The target is an isochorismatase family protein from Actinospica. Its site centres on an exposed helix that mixes charged and hydrophobic side chains, flanked by loops and the start of another helix.

Target sequence: MATTLLLLDLQRGRLVAPRPVPGAARLIRVAGELLERARAAGVAIVHVRHGGVEGDPDVPGTPGWELYHPIIEGEHVLDAPDADAFAGTDLAALLPPRSIVLTAGLVSDVRVRATVLAGLRQGYEMRLVQGAHAAYDGGGRSAGEIVTRVELELEAAGTKLVNPHGRLF

Starting binder sequence: LLSPAERRAAGRFLRKALRERARILAAFKREVARRGREYDMNSDEDYDELQRLLAPMRREYRRGVRRAFRELRQ

The predicted pose of the binder on its target:
Amino acid sequence: MATTLLLLDLQRGRLVAPRPVPGAARLIRVAGELLERARAAGVAIVHVRHGGVEGDPDVPGTPGWELYHPIIEGEHVLDAPDADAFAGTDLAALLPPRSIVLTAGLVSDVRVRATVLAGLRQGYEMRLVQGAHAAYDGGGRSAGEIVTRVELELEAAGTKLVNPHGRLF
Amino acid sequence: LLSPAERRAAGRFLRKALRERARILAAFKREVARRGREYDMNSDEDYDELQRLLAPMRREYRRGVRRAFRELRQ
């Protein structure tokens, strides 16, 4: 059972108009359910934020930068400067060594991918919630294809893919 | 630090895993195209249908990756 819920870049700029990720409404709901369950189970919760540059939907200080789901007391928020959320943050200090880390968020092929790979390298049991991460279309591939490609890559690297409706905590 | 031989072996495994992924995704894309419908990524029903279509391909992928890993260890 996971001891940490790690939510990556679930920020308004990529979840609401004008340019939400494909499947944003479903992702909002699934991530909200994960939060409820983690809170009920007393699991550590870490929110990661991306700080965009001018022209991006998530520039610090703008509405798009804000986390979509309300945070409650006792939860951690990290501002991660690199794609790998471990890099330049205190994330490793918040995680018990070799612990089970349940991961969800945005975007599948950048923040999610880089962070999961980094966590595996550092000896954590990384788990990725199927249906709780998303990407934009890009490189001649649909969002759905990109999401699936990342899941297959991460599973081959040692990540556990988990069903959002199964036992998580 | 990996030795040159270890780097070459890791490279071979990665290339096999990437080929398996490409093959599986191409098969998935063909099946979705054959059905001739557009799937709504916000729909639970559509998401579940796509996962059902993909499930046997994910199992085949896992077997292929495991085989490639066993061959590497020989």
């Amino acid at each position: 059972m996971a001891t940490t819920l790690l939510l990556l870049d679930l920020q308004r700029g990529r979840l609401v108009a004008p340019r939400p990720v494909p499947g944003a409404a479903r992702l909002i709901r699934v991530a909200g359910e994960l939060l409820e369950r983690a809170r009920a189970a007393g699991v550590a919760i870490v929110h990661v934020r991306h700080g965009g540059v001018e022209g991006d939907p998530d520039v610090p200080g703008t509405p798009g930068w804000e986390l979509y789901h309300p945070i409650i007391e006792g939860e951690h928020v990290l501002d991660a400067p690199d794609a790998d959320a471990f890099a330049g943050t205190d994330l490793a200090a918040l995680l018990p060594p070799r612990s089970i880390v349940l991961t969800a968020g945005l975007v599948s092929d950048v923040r999610v991918r880089a962070t999961v790979l980094a966590g595996l390298r550092q000896g954590y049991e990384m788990r990725l919630v199927q249906g709780a991460h998303a990407a934009y279309d890009g490189g001649g591939r649909s969002a759905g294809e990109i999401v699936t490609r990342v899941e297959l890559e991460l599973e081959a690297a040692g990540t556990k893919l988990v069903n959002p409706h199964g036992r998580l905590f | 630090l990996l030795s040159p031989a270890e780097r070459r072996a890791a490279g071979r495994f990665l290339r096999k895993a990437l080929r398996e992924r490409a093959r599986i995704l191409a098969a998935f894309k063909r099946e979705v195209a054959r059905r001739g419908r557009e799937y709504d990524m916000n729909s639970d029903e559509d998401y579940d249908e796509l996962q059902r279509l993909l499930a046997p391909m994910r199992r085949e992928y896992r077997r292929g990756v495991r085989r490639a890993f066993r061959e590497l260890r020989q």

The binder was a 74-residue minibinder that faced this site with two helices and the loop between them. Every structure and binding effect described here was a computed estimate, presumably reasonable but never measured.

## Design 1: S43N+Y61R

The binder's loop residue Ser43 grazed target Arg26, while Tyr61, in the second helix, lay against target Leu152 and Ala156 and hydrogen-bonded to the Leu152 backbone. Engineered into the starting binder, S43N+Y61R greatly loosened predicted binding. No reliable bound arrangement emerged. Replacing an aromatic ring with a charge over a hydrophobic patch was a plausible cause, although neither mutation was tested alone.

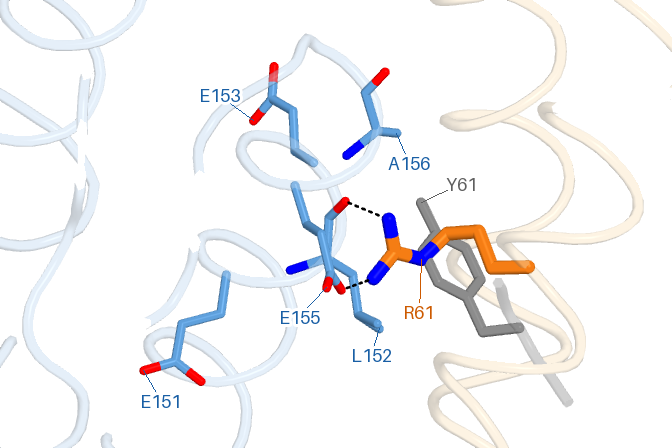
Y61R near target Leu152 and Ala156, with the old side chain in gray, the new one in orange and target residues in blue. Dashes in these pictures mark polar contacts in a single prediction; a bond that most other predictions lack is treated as absent in the text.

## Design 2: R58Y

Arg58, in the binder's second helix, formed a salt bridge with target Glu151. The computed result for R58Y was much weaker binding. The variant could not be placed on the target with confidence, which suggested that tyrosine did not make up for the lost charge pair in this sequence.

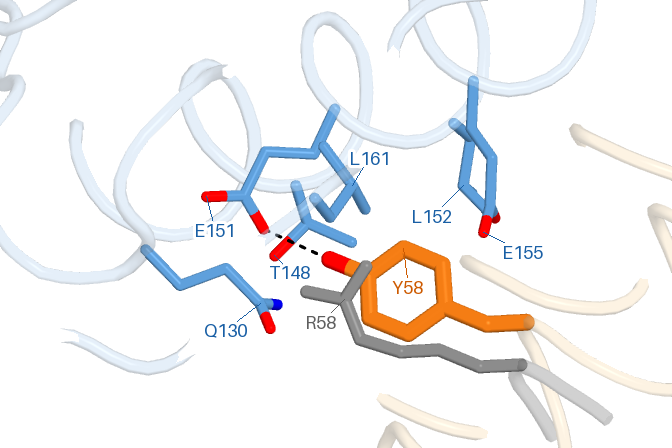
R58Y near target Thr148, Glu151, Leu152 and Leu161.

## Design 3: R21D

Arg21, in the binder's first helix, paired with target Glu153, rested on Arg149 and Leu152, and hydrogen-bonded to the Arg149 backbone. Following R21D, the binder was predicted to bind far less tightly. Asp21 touched only Leu152, and binder Leu25 and Val65 lost contact with target Leu152 and Ala156, respectively. Although the mutation removed a like charge beside Arg149, aspartate was probably too short to replace the arginine's contacts and may have been repelled by Glu153.

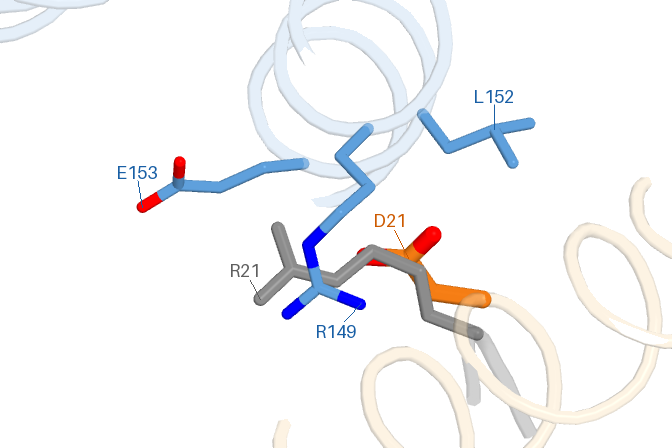
R21D beside target Arg149, Leu152 and Glu153.

## Design 4: L25F

Leu25, a turn further along the binder's first helix, nestled against target Thr148, Arg149 and Leu152. The L25F variant was modelled as a weaker binder than the running best. Phe25 met target Glu145 and Thr148, while binder Arg21 lost its hydrogen bond to Arg149 and its salt bridge to Glu153. The rigid ring seemed to fit the leucine's space poorly and to disturb its neighbour.

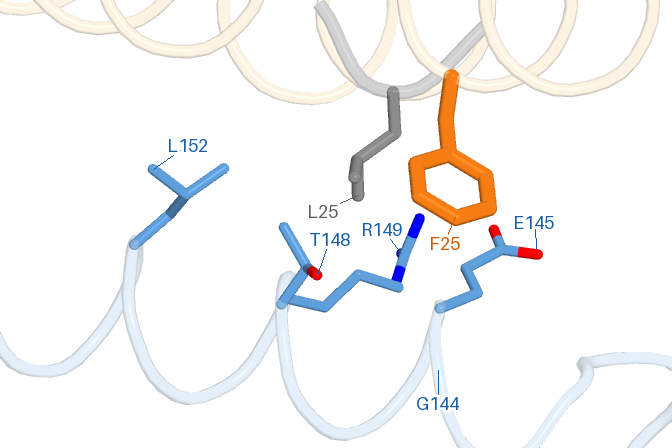
L25F near target Glu145, Thr148, Arg149 and Leu152.

## Design 5: R7E+E60T

Neither Arg7, in the binder's first helix, nor Glu60, in its second, had a lasting contact with the target. The binder bearing R7E+E60T was predicted to stick better than the starting sequence, and it became the running best. The new residues made no lasting contact either, so the interface did not explain the gain.

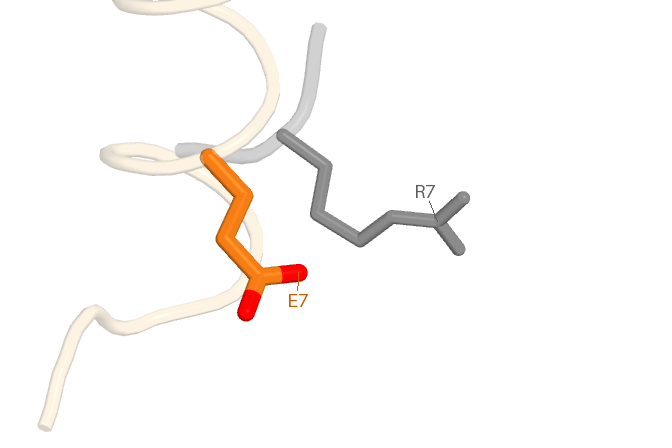
R7E, with no target residue close enough to be drawn.

## Design 6: F13L+R52E+R58Y

Phe13, in the binder's first helix, brushed target Ala156. In the second helix, Arg52 had no stable partner on the target and Arg58 paired with Glu151. Introduced into the running best, F13L+R52E+R58Y sharply loosened predicted binding, leaving no dependable pose. This echoed R58Y alone, though the other mutations may have contributed.

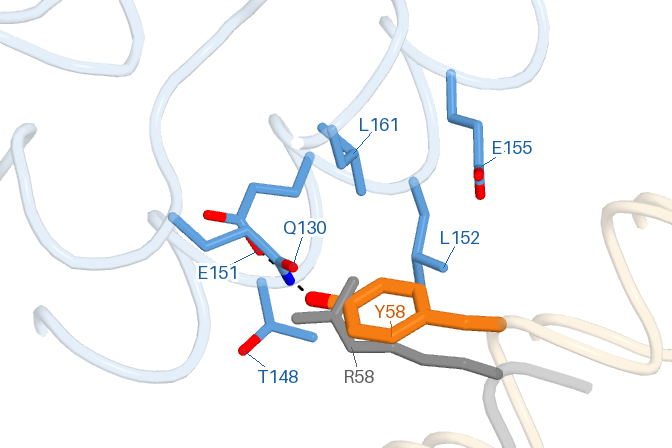
R58Y with target Glu151, Leu152 and Glu155 nearby.

## Design 7: L25P+N42Q+D44E

Binder Leu25 sat on the site's central helix. The binder's loop residue Asn42 hydrogen-bonded to the backbone of target Ala24, Ala25 and Arg26, and nearby Asp44 formed salt bridges with target Arg26 and Arg29. Computed binding for L25P+N42Q+D44E was far weaker, and the complex had no trustworthy structure. Proline could have disrupted the first helix, while the longer Gln42 and Glu44 could have overshot their partners. The effects could not be separated.

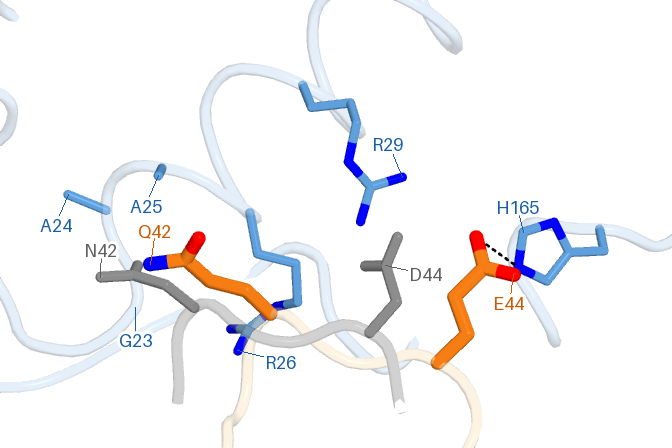
N42Q+D44E near target Ala24, Ala25, Arg26 and Arg29.

## Design 8: R21K+L54W+R62F

Binder Arg21 contacted target Arg149 and Leu152. From the second helix, Leu54 touched target Thr148 and Arg62 formed a salt bridge with target Glu155. Following R21K+L54W+R62F, the binder was expected to bind much less tightly.

Trp54 and Phe62 kept the same neighbours, but Lys21 held no persistent contact. Binder Arg58 switched from Glu151 to Glu155, Tyr61 lost its hydrogen bond to the target, and Val65 left target Ala156. Together, the mutations appeared to unsettle the polar network along the helix.

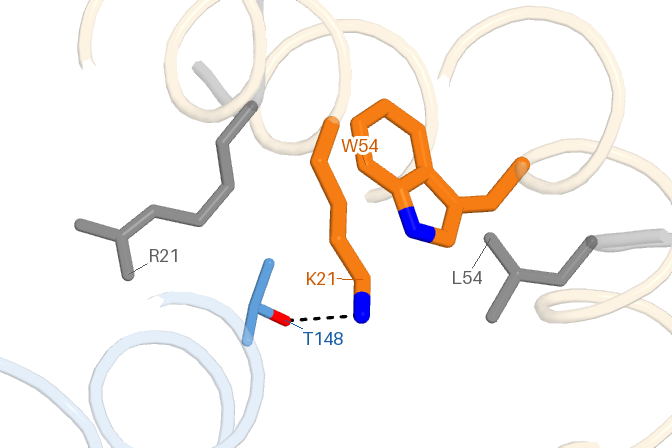
R21K+L54W near target Thr148, with the old binder laid onto the new pose.

## Design 9: R58Y

In the running best, which carried R7E+E60T, Arg58 still paired with target Glu151. The R58Y variant was predicted to be a far weaker binder. Tyr58 hydrogen-bonded to Glu151 and lay against target Thr148, Leu152 and Leu161, while binder Leu54 came away from Thr148. The added packing apparently did not repay these changes to the salt bridge and its surroundings.

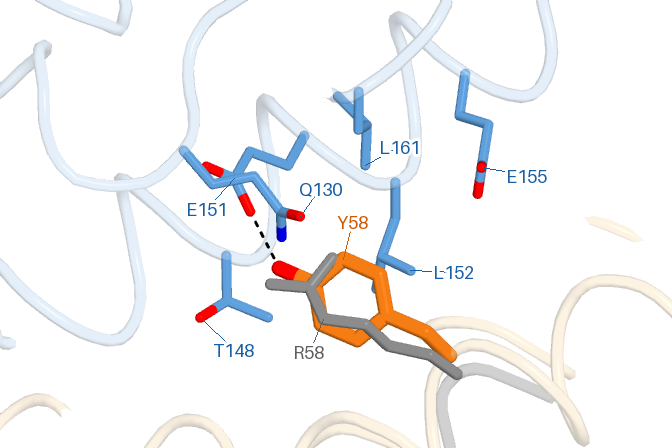
R58Y among target Thr148, Glu151, Leu152 and Leu161.

## Design 10: L25M+Q51A

Binder Leu25 contacted target Thr148, Arg149 and Leu152, and Gln51, in the second helix, only skimmed target Gln130. The binder bearing L25M+Q51A was modelled to stick about as well as the running best, and it was not carried forward. Met25 kept the leucine's partners and added target Glu145, while Ala51 had no regular contact. Flexible methionine seemed to fit where phenylalanine had not.

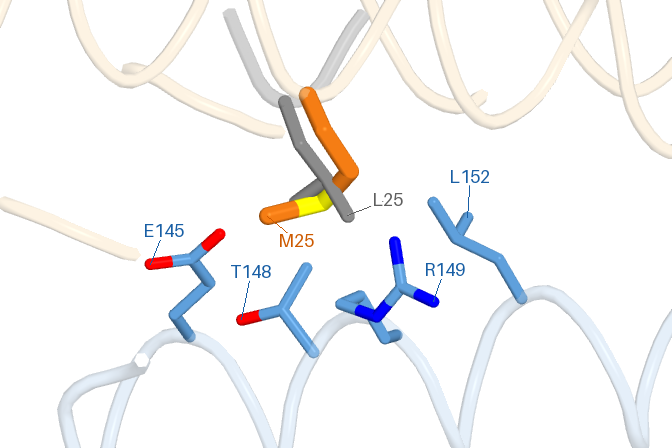
L25M beside target Glu145, Thr148, Arg149 and Leu152.

## Design 11: A17V+M41F+Y61F

Ala17, in the binder's first helix, lightly touched target Ala156, and the loop's Met41 rested on target Pro22. Binder Tyr61 leaned on target Leu152 and hydrogen-bonded to its backbone. Engineered into the running best, A17V+M41F+Y61F tightened predicted binding, and all three mutations were kept.

Val17 remained marginal. Phe41 covered target Pro22 and Gly144, and its backbone hydrogen-bonded to Arg26, although binder Asn42 lost its bond to Ala24. Phe61 lay on Leu152 and Ala156, so the tyrosine hydroxyl looked dispensable here. Better hydrophobic packing was a likely reason, but no single mutation could be credited.

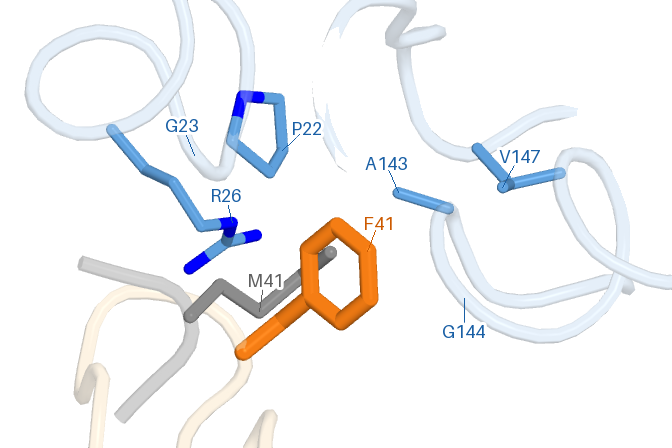
M41F near target Pro22, Arg26 and Gly144.

## Design 12: R58Y

With A17V+M41F+Y61F in place, binder Arg58 retained its salt bridge to target Glu151. The computed effect of R58Y was tighter binding, and this design became the running best.

Tyr58 again met target Thr148, Leu152 and Leu161 and hydrogen-bonded to Glu151. This time the binder shifted: its Leu1 reached target Leu120 and Arg121, its Leu2 reached Ala157, and its Arg21 left the like-charged Arg149. A mutation that had twice been very unfavorable thus depended on its background. The three preceding mutations may have allowed a pose that suited tyrosine and engaged the N-terminus.

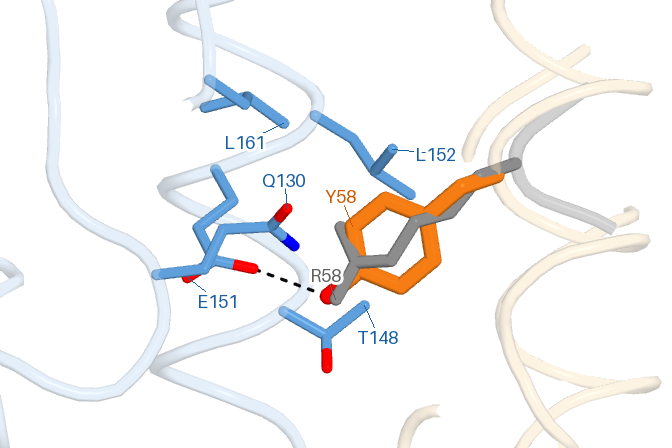
R58Y alongside target Gln130, Thr148, Glu151, Leu152 and Leu161.

## Design 13: L1G+R62Y

The binder's N-terminal Leu1 now lay against target Leu117, Leu120 and Arg121, and its Arg62 paired with target Glu155. Following L1G+R62Y, the binder was predicted to hold the target far less tightly, with no well-defined placement. Glycine removed a hydrophobic side chain and tyrosine removed a complementary charge, and either loss could have been responsible.

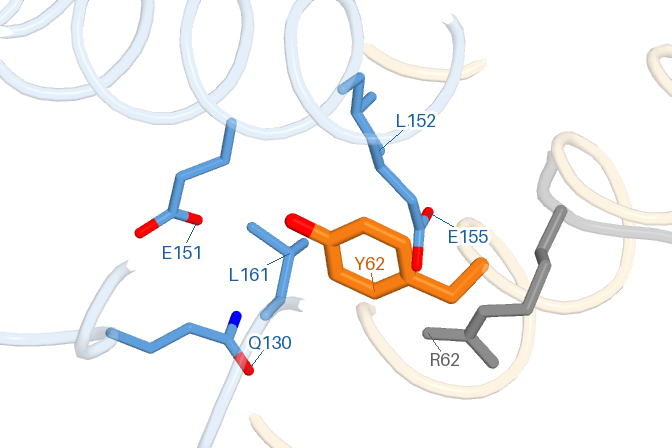
R62Y near target Glu151 and Glu155, with the variant laid onto the earlier design's pose.

## Design 14: Y58F

Binder Tyr58 set its ring against target Thr148, Leu152 and Leu161 and hydrogen-bonded to Glu151. The Y58F variant was computed to be a much weaker binder than the running best. Phe58 kept the packing without the hydrogen bond, and the binder moved. Its Leu1 left target Leu120 and Arg121, its Leu2 left Ala157, and its Arg21 returned to Arg149. Since only the hydroxyl had been removed, its bond to Glu151 probably helped to hold the pose.

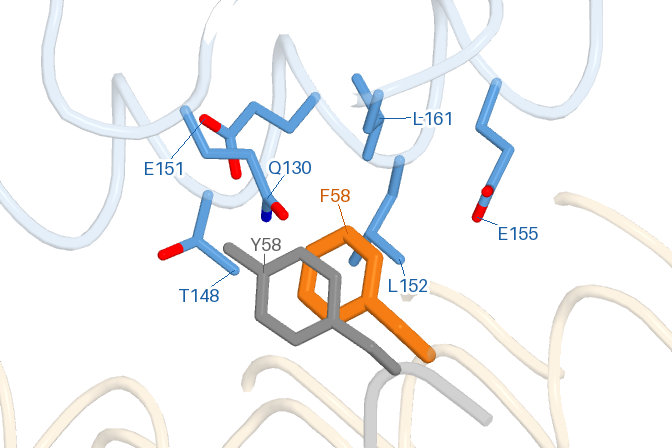
Y58F near target Thr148, Glu151, Leu152 and Leu161.

## Design 15: L14E+Y58F+F61Y

Leu14, in the binder's first helix, pressed against target Arg149, Leu152 and Glu153. Binder Tyr58 bonded to target Glu151, and Phe61 covered target Leu152 and Ala156. The binder bearing L14E+Y58F+F61Y was expected to stick far worse than the running best, and no convincing complex emerged. Y58F had been damaging alone, and a glutamate beside Leu152 and Glu153 may have added a penalty. The role of F61Y remained unclear.

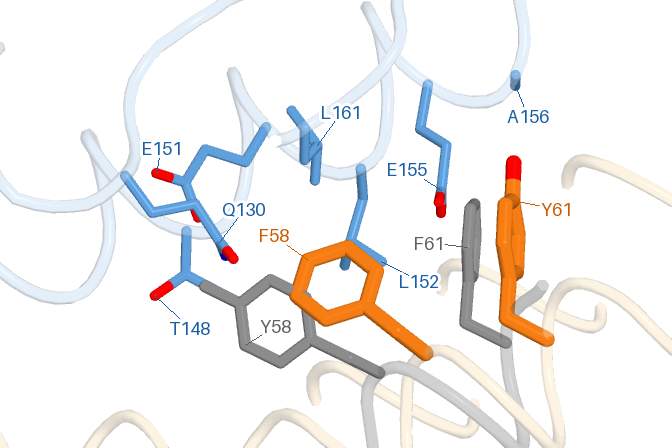
Y58F+F61Y near target Glu151, Leu152 and Ala156.

## Design 16: E7A

Glu7, early in the binder's first helix, had no sustained contact with the target. Built into the running best, E7A greatly loosened predicted binding. Ala7 had no such contact either, yet the pose shifted, pulling binder Leu1 from target Leu120 and Arg121 and Leu2 from target Ala157. Direct contacts did not explain this. Glu7 may have acted through long-range electrostatics or by steadying the start of its helix.

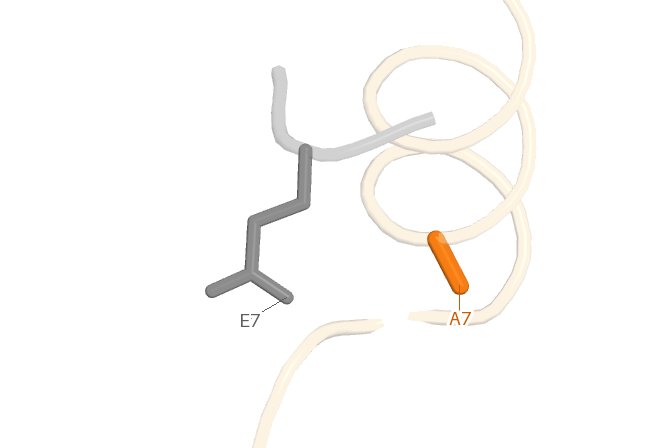
E7A, with the old binder laid onto the new pose and no target residue near enough to be drawn.

## Design 17: R21M+Y47F+F69L

Binder Arg21 now hydrogen-bonded to target Thr148 and the Gly144 backbone. In the second helix, Tyr47 lay on target Arg26 and bonded to the Gly131 backbone, while Phe69 just reached target Ala156. The computation for R21M+Y47F+F69L gave far weaker binding and no reliable pose. Neither Met21 nor Phe47 could donate the original hydrogen bonds, a plausible cause that this combined design could not isolate.

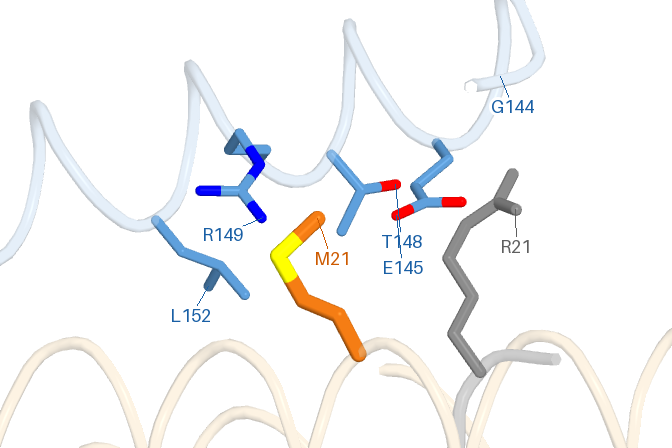
R21M near target Gly144 and Thr148, with the variant laid onto the earlier design's pose.

## The resulting binder and its target

The overall best was design 12, carrying R7E+A17V+M41F+R58Y+E60T+Y61F. It was predicted to bind far better than the starting binder, with a confidently modelled interface.

Final binder sequence: LLSPAEERAAGRFLRKVLRERARILAAFKREVARRGREYDFNSDEDYDELQRLLAPMYRTFRRGVRRAFRELRQ

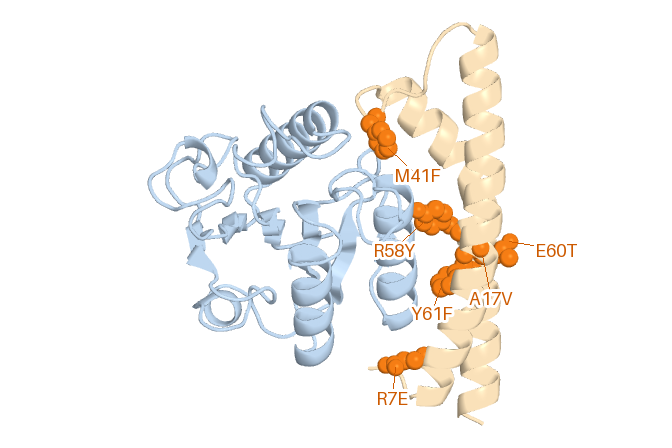
The whole final complex, with the target in pale blue, the binder in pale orange and the side chains that differ from the start as orange spheres.

The predictions favored hydrophobic cover along the target helix around Thr148, Leu152 and Ala156, supplied by binder Leu14, Leu18, Phe61 and Val65. Binder Leu1 and Leu2 extended it toward target Leu120 and Ala157. Polar contacts bordered this patch, with binder Arg21 bonding to target Gly144 and Thr148 and binder Arg62 pairing with Glu155. At binder position 58, the preferred side chain could bond to target Glu151: arginine in the earlier sequences, and tyrosine once A17V+M41F+Y61F was present.

At the other end of the site, the favored binder placed a hydrophobic Phe41 on target Pro22, Asn42 against the backbone of target Ala24 and Ala25, an acidic Asp44 beside target Arg29, and the Tyr47 hydroxyl at target Gly131. These positions were only mutated in combinations, so their individual requirements were less certain.

The predictions argued against aspartate at binder position 21, phenylalanine at 25 or 58, and alanine in place of Glu7, even though that residue lay outside the interface. More tentatively, they disfavored charges on the hydrophobic patch, proline within a helix, and aromatic replacements for binder Arg62.